User: One glutamate, near the end of a target helix, is ringed by antibody heavy-chain loops. The target is an MpsC domain-containing protein of the Na+-translocating membrane potential-generating system, from Pseudomonadota.

Target: MAGFSSLGEFKQALTRDYNRINSSIFASGVVTLKIDVLEDRISMLAVHKRQPALQTLSRENTHIADLADLYLIKAFKKEMKQVLVDEYGLDVVAIFKDYDAAAQLSSTMVLLQKGV

Starting Fv: VH: DVQLQESGPSLVKPSQTLSLTCSVTGDSDSFGSRSWIRKFPGNRLEYMGYVSRDGRAVYNPSLKSRISITRDTSKNQYYLDLNSVTTEDTATYYCANVRSDYWGQGTLVTVSA VL: DIVLTQSPATLSVTPGNSVSLSCRASQSVDDYVHWYQQKSHESPRLLIKFTDLLESGIPSRFSGSGSGTDFTLSINSVETEDFGMYFCQQSGTRNRTFGGGTKLEIK

Modelled complex:
Amino acid sequence: MAGFSSLGEFKQALTRDYNRINSSIFASGVVTLKIDVLEDRISMLAVHKRQPALQTLSRENTHIADLADLYLIKAFKKEMKQVLVDEYGLDVVAIFKDYDAAAQLSSTMVLLQKGV
Amino acid sequence: DVQLQESGPSLVKPSQTLSLTCSVTGDSDSFGSRSWIRKFPGNRLEYMGYVSRDGRAVYNPSLKSRISITRDTSKNQYYLDLNSVTTEDTATYYCANVRSDYWGQGTLVTVSA
Amino acid sequence: DIVLTQSPATLSVTPGNSVSLSCRASQSVDDYVHWYQQKSHESPRLLIKFTDLLESGIPSRFSGSGSGTDFTLSINSVETEDFGMYFCQQSGTRNRTFGGGTKLEIK
Repeated sequence: MAGFSSLGEFKQALTRDYNRINSSIFASGVVTLKIDVLEDRISMLAVHKRQPALQTLSRENTHIADLADLYLIKAFKKEMKQVLVDEYGLDVVAIFKDYDAAAQLSSTMVLLQKGV
Repeated sequence: DVQLQESGPSLVKPSQTLSLTCSVTGDSDSFGSRSWIRKFPGNRLEYMGYVSRDGRAVYNPSLKSRISITRDTSKNQYYLDLNSVTTEDTATYYCANVRSDYWGQGTLVTVSA
Repeated sequence: DIVLTQSPATLSVTPGNSVSLSCRASQSVDDYVHWYQQKSHESPRLLIKFTDLLESGIPSRFSGSGSGTDFTLSINSVETEDFGMYFCQQSGTRNRTFGGGTKLEIK
């Protein structure tokens, strides 16, 4: 648990970092965030609304809105990985992230290298 | 809003230890990763090091023999100790988030006989 | 230890004109380069993170580009409040380093 005394403290710290990064990159609030920690992965499932500018763009041009989502997701993954490695001391193999606008759900999966 | 405030002496004599405190307010995250950065006369910035969420410190190699960065999570305070200072350590010292997106106001420390 | 070299050291510009500031890394840092502005008597302010991501609240006349070892901060139509020091920082390693800075001053 990256030097934390409990799983609860770890989840609280990660929730703060998720919310900060999400606000910085997507400029929207997180309604709920559920973190599940498994042996070699961390699952983060969030409910949040899409950025208003992207909602408007999606109504006018779905392809451009999808491309914008990809860039923002890449930015989120870069910052999240840097935080997990530098601040949590975790050995991150990959981060997977996708957003379903119709469901207003974001899924983030962090894959950790076992045995480190 | 998160606020970081540096405190400590403004004048330190050569060969002494420079000790500074960073107090964090407006943030319930007592395990936050914080760094020390200094600006020399002539406007050069140096990243001195940080303490991570797990309490480990990472130091600039050029300072590693003289520097200590520690924390007290119960007070949400972070500390810089720089041993054996010289006049070349005269600088404005900042505490900041490790990502350097939030900075304190800075405190000028002069090292002089 | 990654050295960041900023050029020019001083850049004189008439308000309304556009400028570009250079930051070169001694080895690849991918896109882990960030740009800061510091005006007189103020703390540094983050402008751009990860090469080209504009920080919230920063005017859109600021933009960033580059990859690997060569990075650029661009200011389109410089305004009088933009004068001051500009620093690049790399976070491709845990020992973060800053460039030497570029002073942007009125011509």

How should I read what follows?

Advisor: The structures and binding changes are all predictions, not measurements. That glutamate is Glu87. Target residues carry no prefix, while H: and L: mark the antibody's heavy and light chains, each numbered sequentially. Every variant is built on and compared with the incumbent, the best design so far.

User: H:Asp54 rests against Ala2, and L:Asp31 forms a salt bridge with Lys78. True or false: H:p.Asp54Gly with L:p.Asp31Glu is predicted to favor binding.

Advisor: True, and both replacements carry forward. H:Gly54 only grazes Ala2, Gly3 and Glu87, while L:Glu31 keeps the bridge. Shedding an acidic side chain near Glu87 may help, though neither replacement is tested alone.

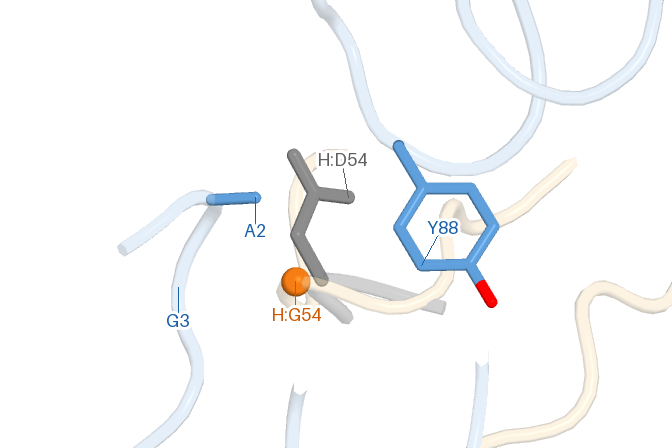
H:p.Asp54Gly near Ala2, Gly3 and Tyr88, with the old side chain gray, the new orange and target residues blue. Throughout, dashed lines are the polar contacts of just the one model drawn; the description keeps to bonds found in a majority of the models.

User: H:Gly54 skims the target's N-terminus, and L:Tyr32 lies against Gln82. What is the predicted effect of H:p.Gly54Ser with L:p.Tyr32Phe?

Advisor: Negative. H:Ser54 meets Gly3 and Phe4, and L:Phe32 meets Lys81 and Gln82. However, H:Asp29 and H:Arg53 lose salt bridges to Arg16 and Glu87, which may outweigh those contacts.

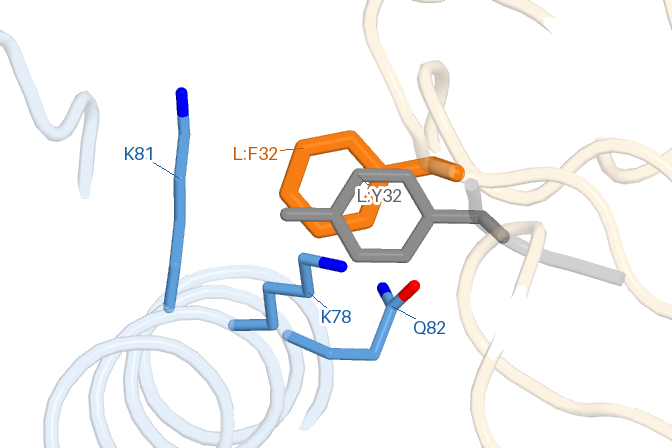
L:p.Tyr32Phe beside Lys78, Lys81 and Gln82.

User: H:Ser52 touches Glu87, while L:Val29 has no lasting target contact. Would H:p.Ser52Ile with L:p.Val29Ile be expected to bind better or worse?

Advisor: Worse. H:Ile52 reaches Glu87 and Tyr88, and L:Ile29 stays out of contact. H:Tyr50 no longer leans on Asp86, so the branched side chain may disturb its own loop.

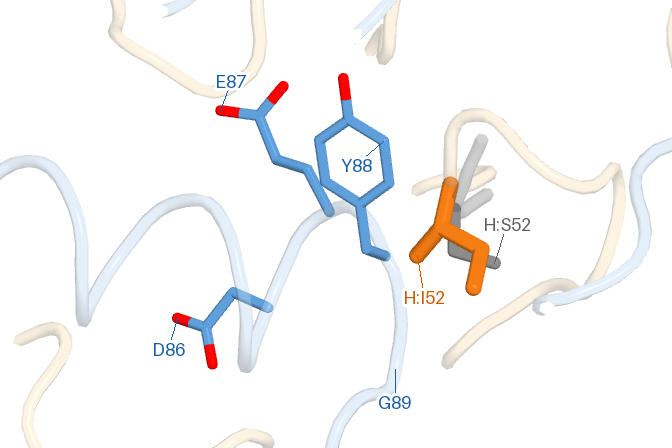
H:p.Ser52Ile beside Asp86, Glu87, Tyr88 and Gly89.

User: H:Ser33 touches Glu87, and L:Phe50 covers Lys78, Glu79 and Gln82. True or false: H:p.Ser33Asn with L:p.Phe50Arg should favor binding.

Advisor: False; the prediction is weaker binding. The antibody shifts, H:Asn33 meets Asp86, and L:Arg50 pairs with Glu79. That salt bridge may be poor compensation for a ring lying across the helix.

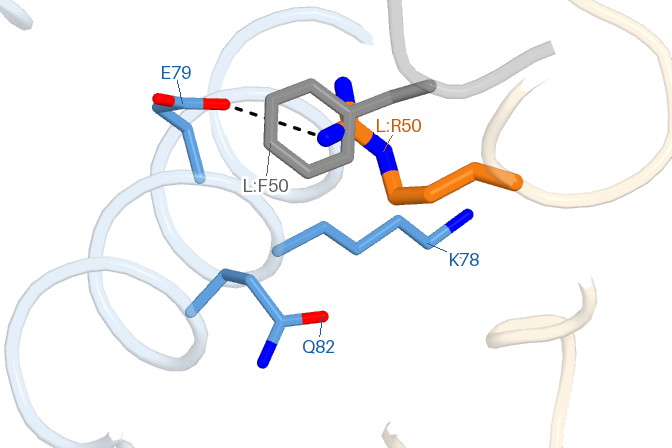
L:p.Phe50Arg beside Lys78, Glu79 and Gln82.

User: H:Arg99 bridges to Glu87 but sits against the like-charged Arg20, and L:Arg96 pairs with Asp86. What is the computed effect of H:p.Arg99Tyr with L:p.Arg96Lys?

Advisor: Positive, so this variant becomes the incumbent. H:Tyr99 nestles against Arg20, Gln82, Val83 and Glu87 and hydrogen-bonds to Asp86 and Glu87. L:Lys96 keeps the salt bridge. The neutral ring plausibly relieves repulsion while filling space, although the replacements are not separated.

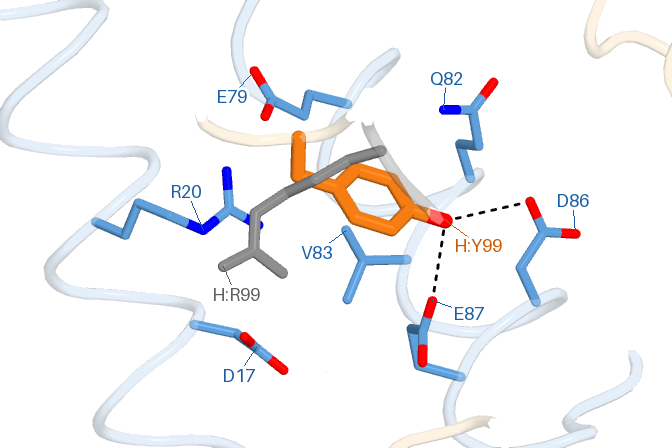
H:p.Arg99Tyr among Arg20, Gln82, Val83, Asp86 and Glu87.

User: L:Tyr32 now touches Lys78 and Gln82 and hydrogen-bonds to the Lys78 backbone. L:Leu53 contacts Ile25, Tyr71 and Ala75. Is L:p.Tyr32His with L:p.Leu53Glu predicted to bind better or worse?

Advisor: Worse. The binding position shifts, L:His32 hydrogen-bonds to Gln82 instead, and L:Glu53 pairs with Lys78. Leaving the hydrophobic patch uncovered is a likely cost.

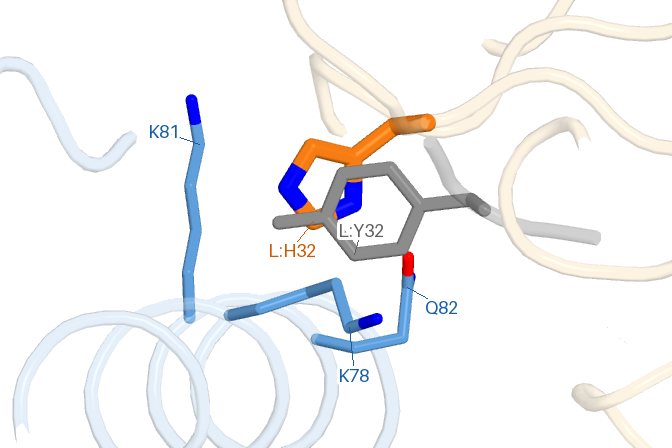
L:p.Tyr32His beside Lys78, Lys81 and Gln82.

User: L:Tyr32 and L:Phe50 both lie on Lys78 and Gln82. True or false: L:p.Tyr32Phe with L:p.Phe50Leu favors binding in the model.

Advisor: False; it is predicted to disfavor binding. L:Leu50 keeps Lys78 and Glu79, adding a backbone hydrogen bond to Lys78, but lets go of Gln82. L:Phe32 has no hydroxyl for the Lys78 backbone, and H:Tyr99 loses Glu87. Any of these losses could matter.

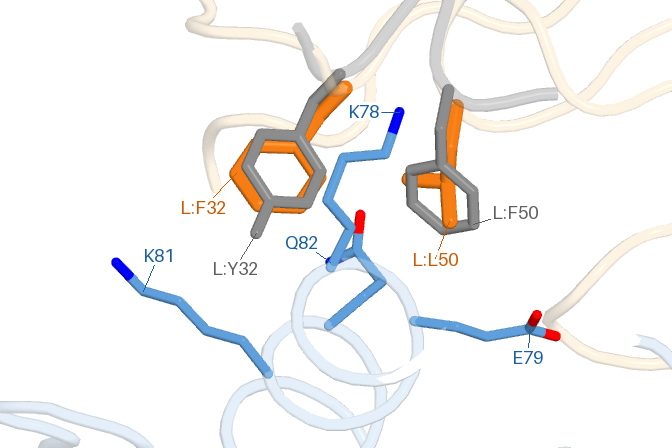
L:p.Phe50Leu and L:p.Tyr32Phe beside Lys78, Glu79, Lys81 and Gln82.

User: H:Arg56 hydrogen-bonds to the Asp86 backbone. Framework residue L:Lys49 bonds to Ser24 and pairs with Glu79. What effect is expected from H:p.Arg56Lys with L:p.Lys49Gln?

Advisor: Negative. H:Lys56 finds no stable partner, and L:Gln49 merely brushes Glu79. A neutral amide cannot form the salt bridge, which probably contributes.

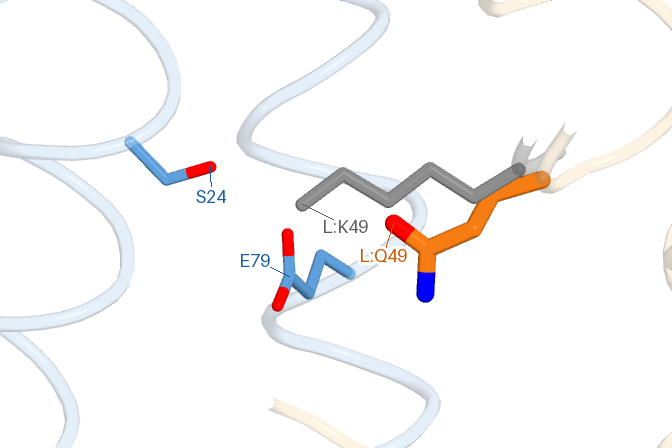
L:p.Lys49Gln beside Ser24 and Glu79.

User: H:Ser52 adjoins Glu87, and L:Tyr32 holds the Lys78 backbone. Would H:p.Ser52Thr with L:p.Tyr32Phe bind better or worse, as modelled?

Advisor: Far worse. H:Thr52 still touches Glu87, and L:Phe32 sits on Lys81 and Gln82. Hydrogen bonds to Ser24 and Tyr71 disappear, and H:Arg53 approaches the like-charged Arg16. Similar changes accompany smaller setbacks, so the contacts don't explain the size of this one.

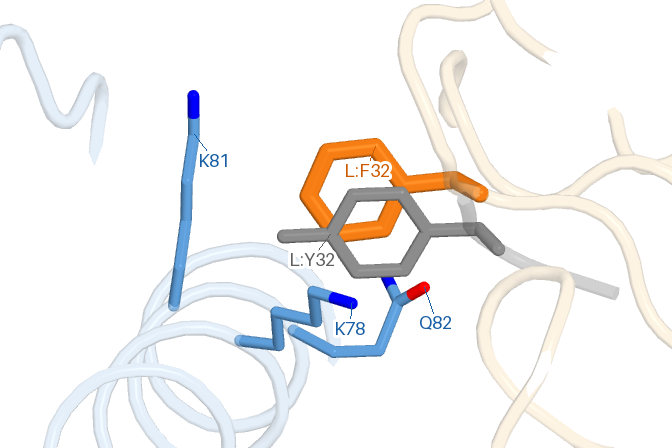
L:p.Tyr32Phe near Lys78, Lys81 and Gln82.

User: L:Tyr32 spans Lys78 and Gln82, while L:Lys49 links Ser24 and Glu79. True or false: L:p.Tyr32Thr with L:p.Lys49Arg is expected to favor binding.

Advisor: False; predicted binding falls. L:Arg49 preserves both links, but L:Thr32 scarcely reaches Gln82. Threonine's short reach is the likelier problem, despite its hydroxyl.

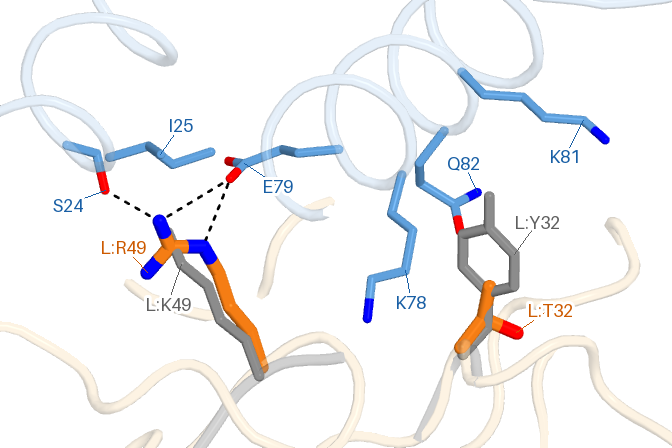
L:p.Lys49Arg and L:p.Tyr32Thr near Ser24, Lys78, Glu79 and Gln82.

User: H:Asp29 rests on Arg16, and L:Tyr32 on Lys78 and Gln82. What is the predicted effect of H:p.Asp29Glu with L:p.Tyr32Leu?

Advisor: Strongly negative. H:Glu29 makes a backbone hydrogen bond to Arg16, while L:Leu32 hardly meets Gln82. H:Tyr50 loses its bond to Asp86, and H:Arg53 its close fit against Asp17 and Glu87, suggesting that both chains loosen.

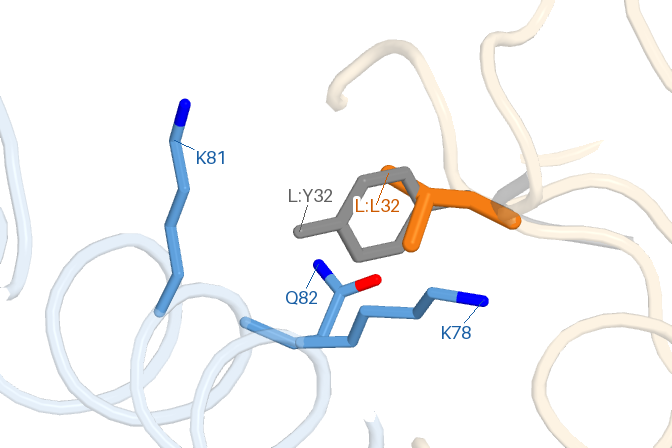
L:p.Tyr32Leu beside Lys78, Lys81 and Gln82.

User: H:Gly54 skims the N-terminus and Glu87, and H:Tyr99 sits among Arg20, Val83, Asp86 and Glu87. Is H:p.Gly54Thr with H:p.Tyr99Ser computed to bind better or worse?

Advisor: Worse. H:Thr54 gains Gly3 and Tyr88, but H:Ser99 only grazes Arg20. Serine is also neutral, so tyrosine may offer bulk and reach as well as charge relief.

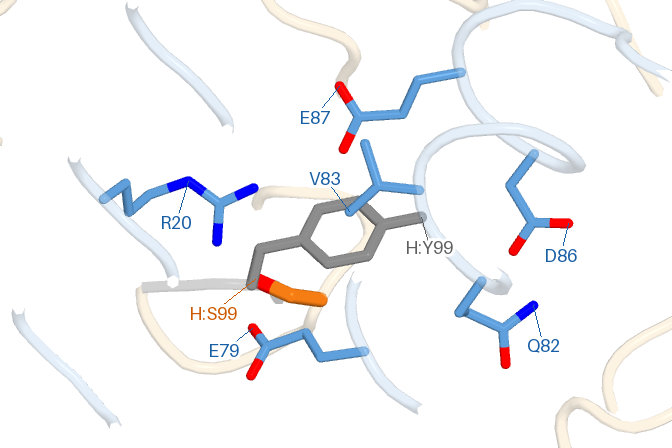
H:p.Tyr99Ser among Arg20, Gln82, Val83, Asp86 and Glu87.

User: H:Gly54 lightly touches the N-terminus, and L:Tyr32 bonds to Lys78. True or false: with H:Tyr99 now present, H:p.Gly54Ser plus L:p.Tyr32Phe should favor binding.

Advisor: False; the prediction again goes against it. H:Ser54 meets Gly3 and Phe4, while L:Phe32 trades Lys78 for Lys81. The missing hydrogen bond may contribute, but this pair also fares worse before that bond appears.

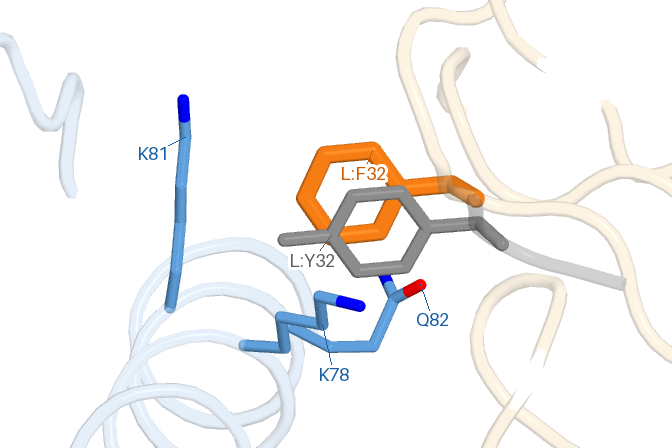
L:p.Tyr32Phe with Lys78, Lys81 and Gln82.

User: H:Tyr50 bonds to the Asp86 backbone. H:Arg53 pairs with Asp17 and lies against Glu87 and Tyr88. What is the modelled effect of H:p.Tyr50Leu with H:p.Arg53Met?

Advisor: Strongly negative. H:Leu50 is left at the fringe of Asp86, and H:Met53 settles on Phe4. Hydrophobic side chains cannot supply the lost hydrogen bond and salt bridge, which this acidic surface apparently rewards.

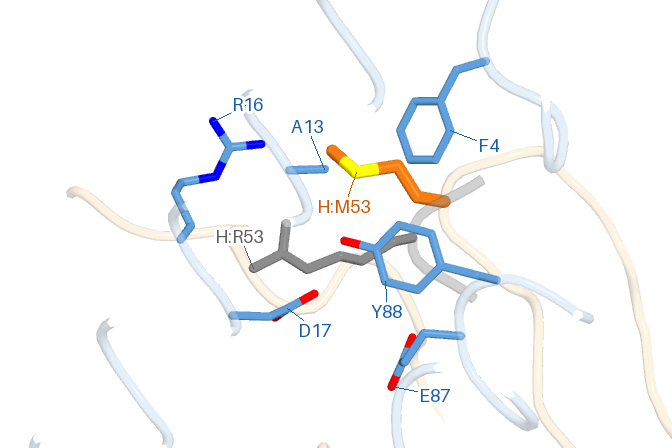
H:p.Arg53Met near Phe4, Asp17, Glu87 and Tyr88.

User: H:Asp29 touches Arg16, and H:Ser33 hydrogen-bonds to Glu87. Would H:p.Asp29Leu with H:p.Ser33Trp be predicted to bind better or worse?

Advisor: Far worse. H:Leu29 retains Arg16, and H:Trp33 contacts Gln82 and bonds to Asp86 and Glu87. Yet H:Tyr50 and H:Arg53 lose contacts with Asp86, Asp17 and Glu87, perhaps because the large indole displaces its neighbors.

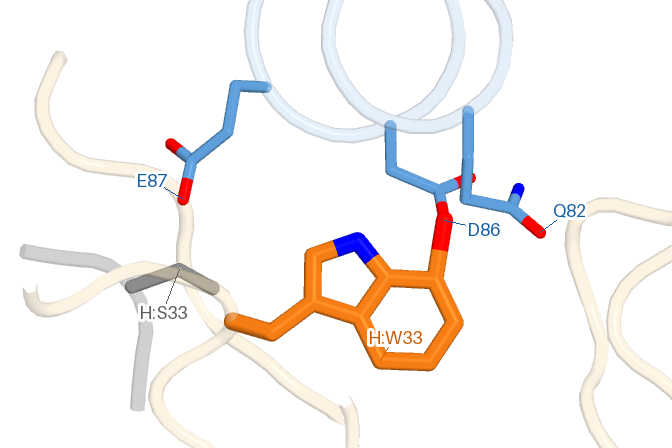
H:p.Ser33Trp near Gln82, Asp86 and Glu87, with the old binder superimposed on the new pose.

User: H:Arg56 bonds to the backbone of Asp86, and L:Tyr32 to that of Lys78. True or false: H:p.Arg56Ala with L:p.Tyr32Phe is expected to favor binding.

Advisor: False; predicted binding weakens. H:Ala56 loses contact, and L:Phe32 again favors Lys81 over Lys78. L:Arg94 picks up the Val85 and Asp86 backbones, seemingly without making up the difference.

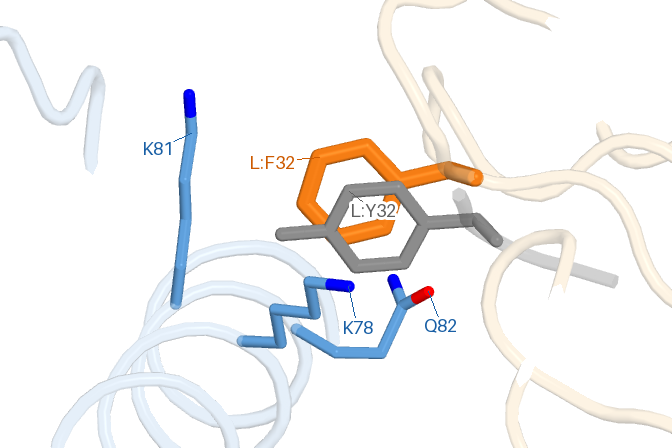
L:p.Tyr32Phe alongside Lys78, Lys81 and Gln82.

User: Which design comes out best overall?

Advisor: The one carrying H:p.Asp54Gly, H:p.Arg99Tyr, L:p.Asp31Glu and L:p.Arg96Lys. It is predicted to bind better than the start, with moderate confidence in the modelled interface.

Final Fv: VH: DVQLQESGPSLVKPSQTLSLTCSVTGDSDSFGSRSWIRKFPGNRLEYMGYVSRGGRAVYNPSLKSRISITRDTSKNQYYLDLNSVTTEDTATYYCANVYSDYWGQGTLVTVSA VL: DIVLTQSPATLSVTPGNSVSLSCRASQSVDEYVHWYQQKSHESPRLLIKFTDLLESGIPSRFSGSGSGTDFTLSINSVETEDFGMYFCQQSGTRNKTFGGGTKLEIK

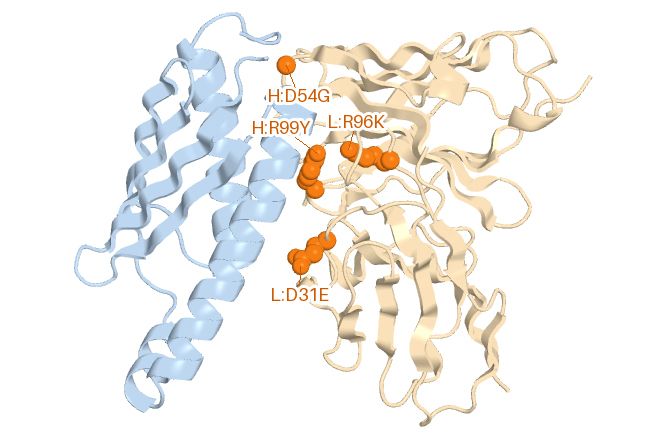
The whole final complex, with the target pale blue, the binder pale orange and side chains that differ from the start as orange spheres.

User: What does this target want from a binder?

Advisor: Replacements come in pairs, so single-position preferences are inferences. Around Asp86 and Glu87, the predictions favor hydrogen-bonding tyrosines at H:50 and H:99, small serines at H:33 and H:52, and glycine at H:54. They favor arginine at H:53 for Asp17, arginine at H:56 for the Asp86 backbone, and lysine at L:96 for its carboxylate.

Further along the site, they favor glutamate at L:31 facing Lys74 and Lys78, and a positive charge at L:49 facing Glu79. Tyrosine at L:32 and phenylalanine at L:50 cover Lys78 and Gln82, while leucine at L:53 suits Ile25, Tyr71 and Ala75.

The predictions discourage positive charge beside Arg20, extra bulk at H:33 or H:52, and trading hydrophobic cover for a salt bridge. They also discourage stripping polar groups from H:50 and H:53 together, and every variant that replaces L:Tyr32 fares worse, even with phenylalanine.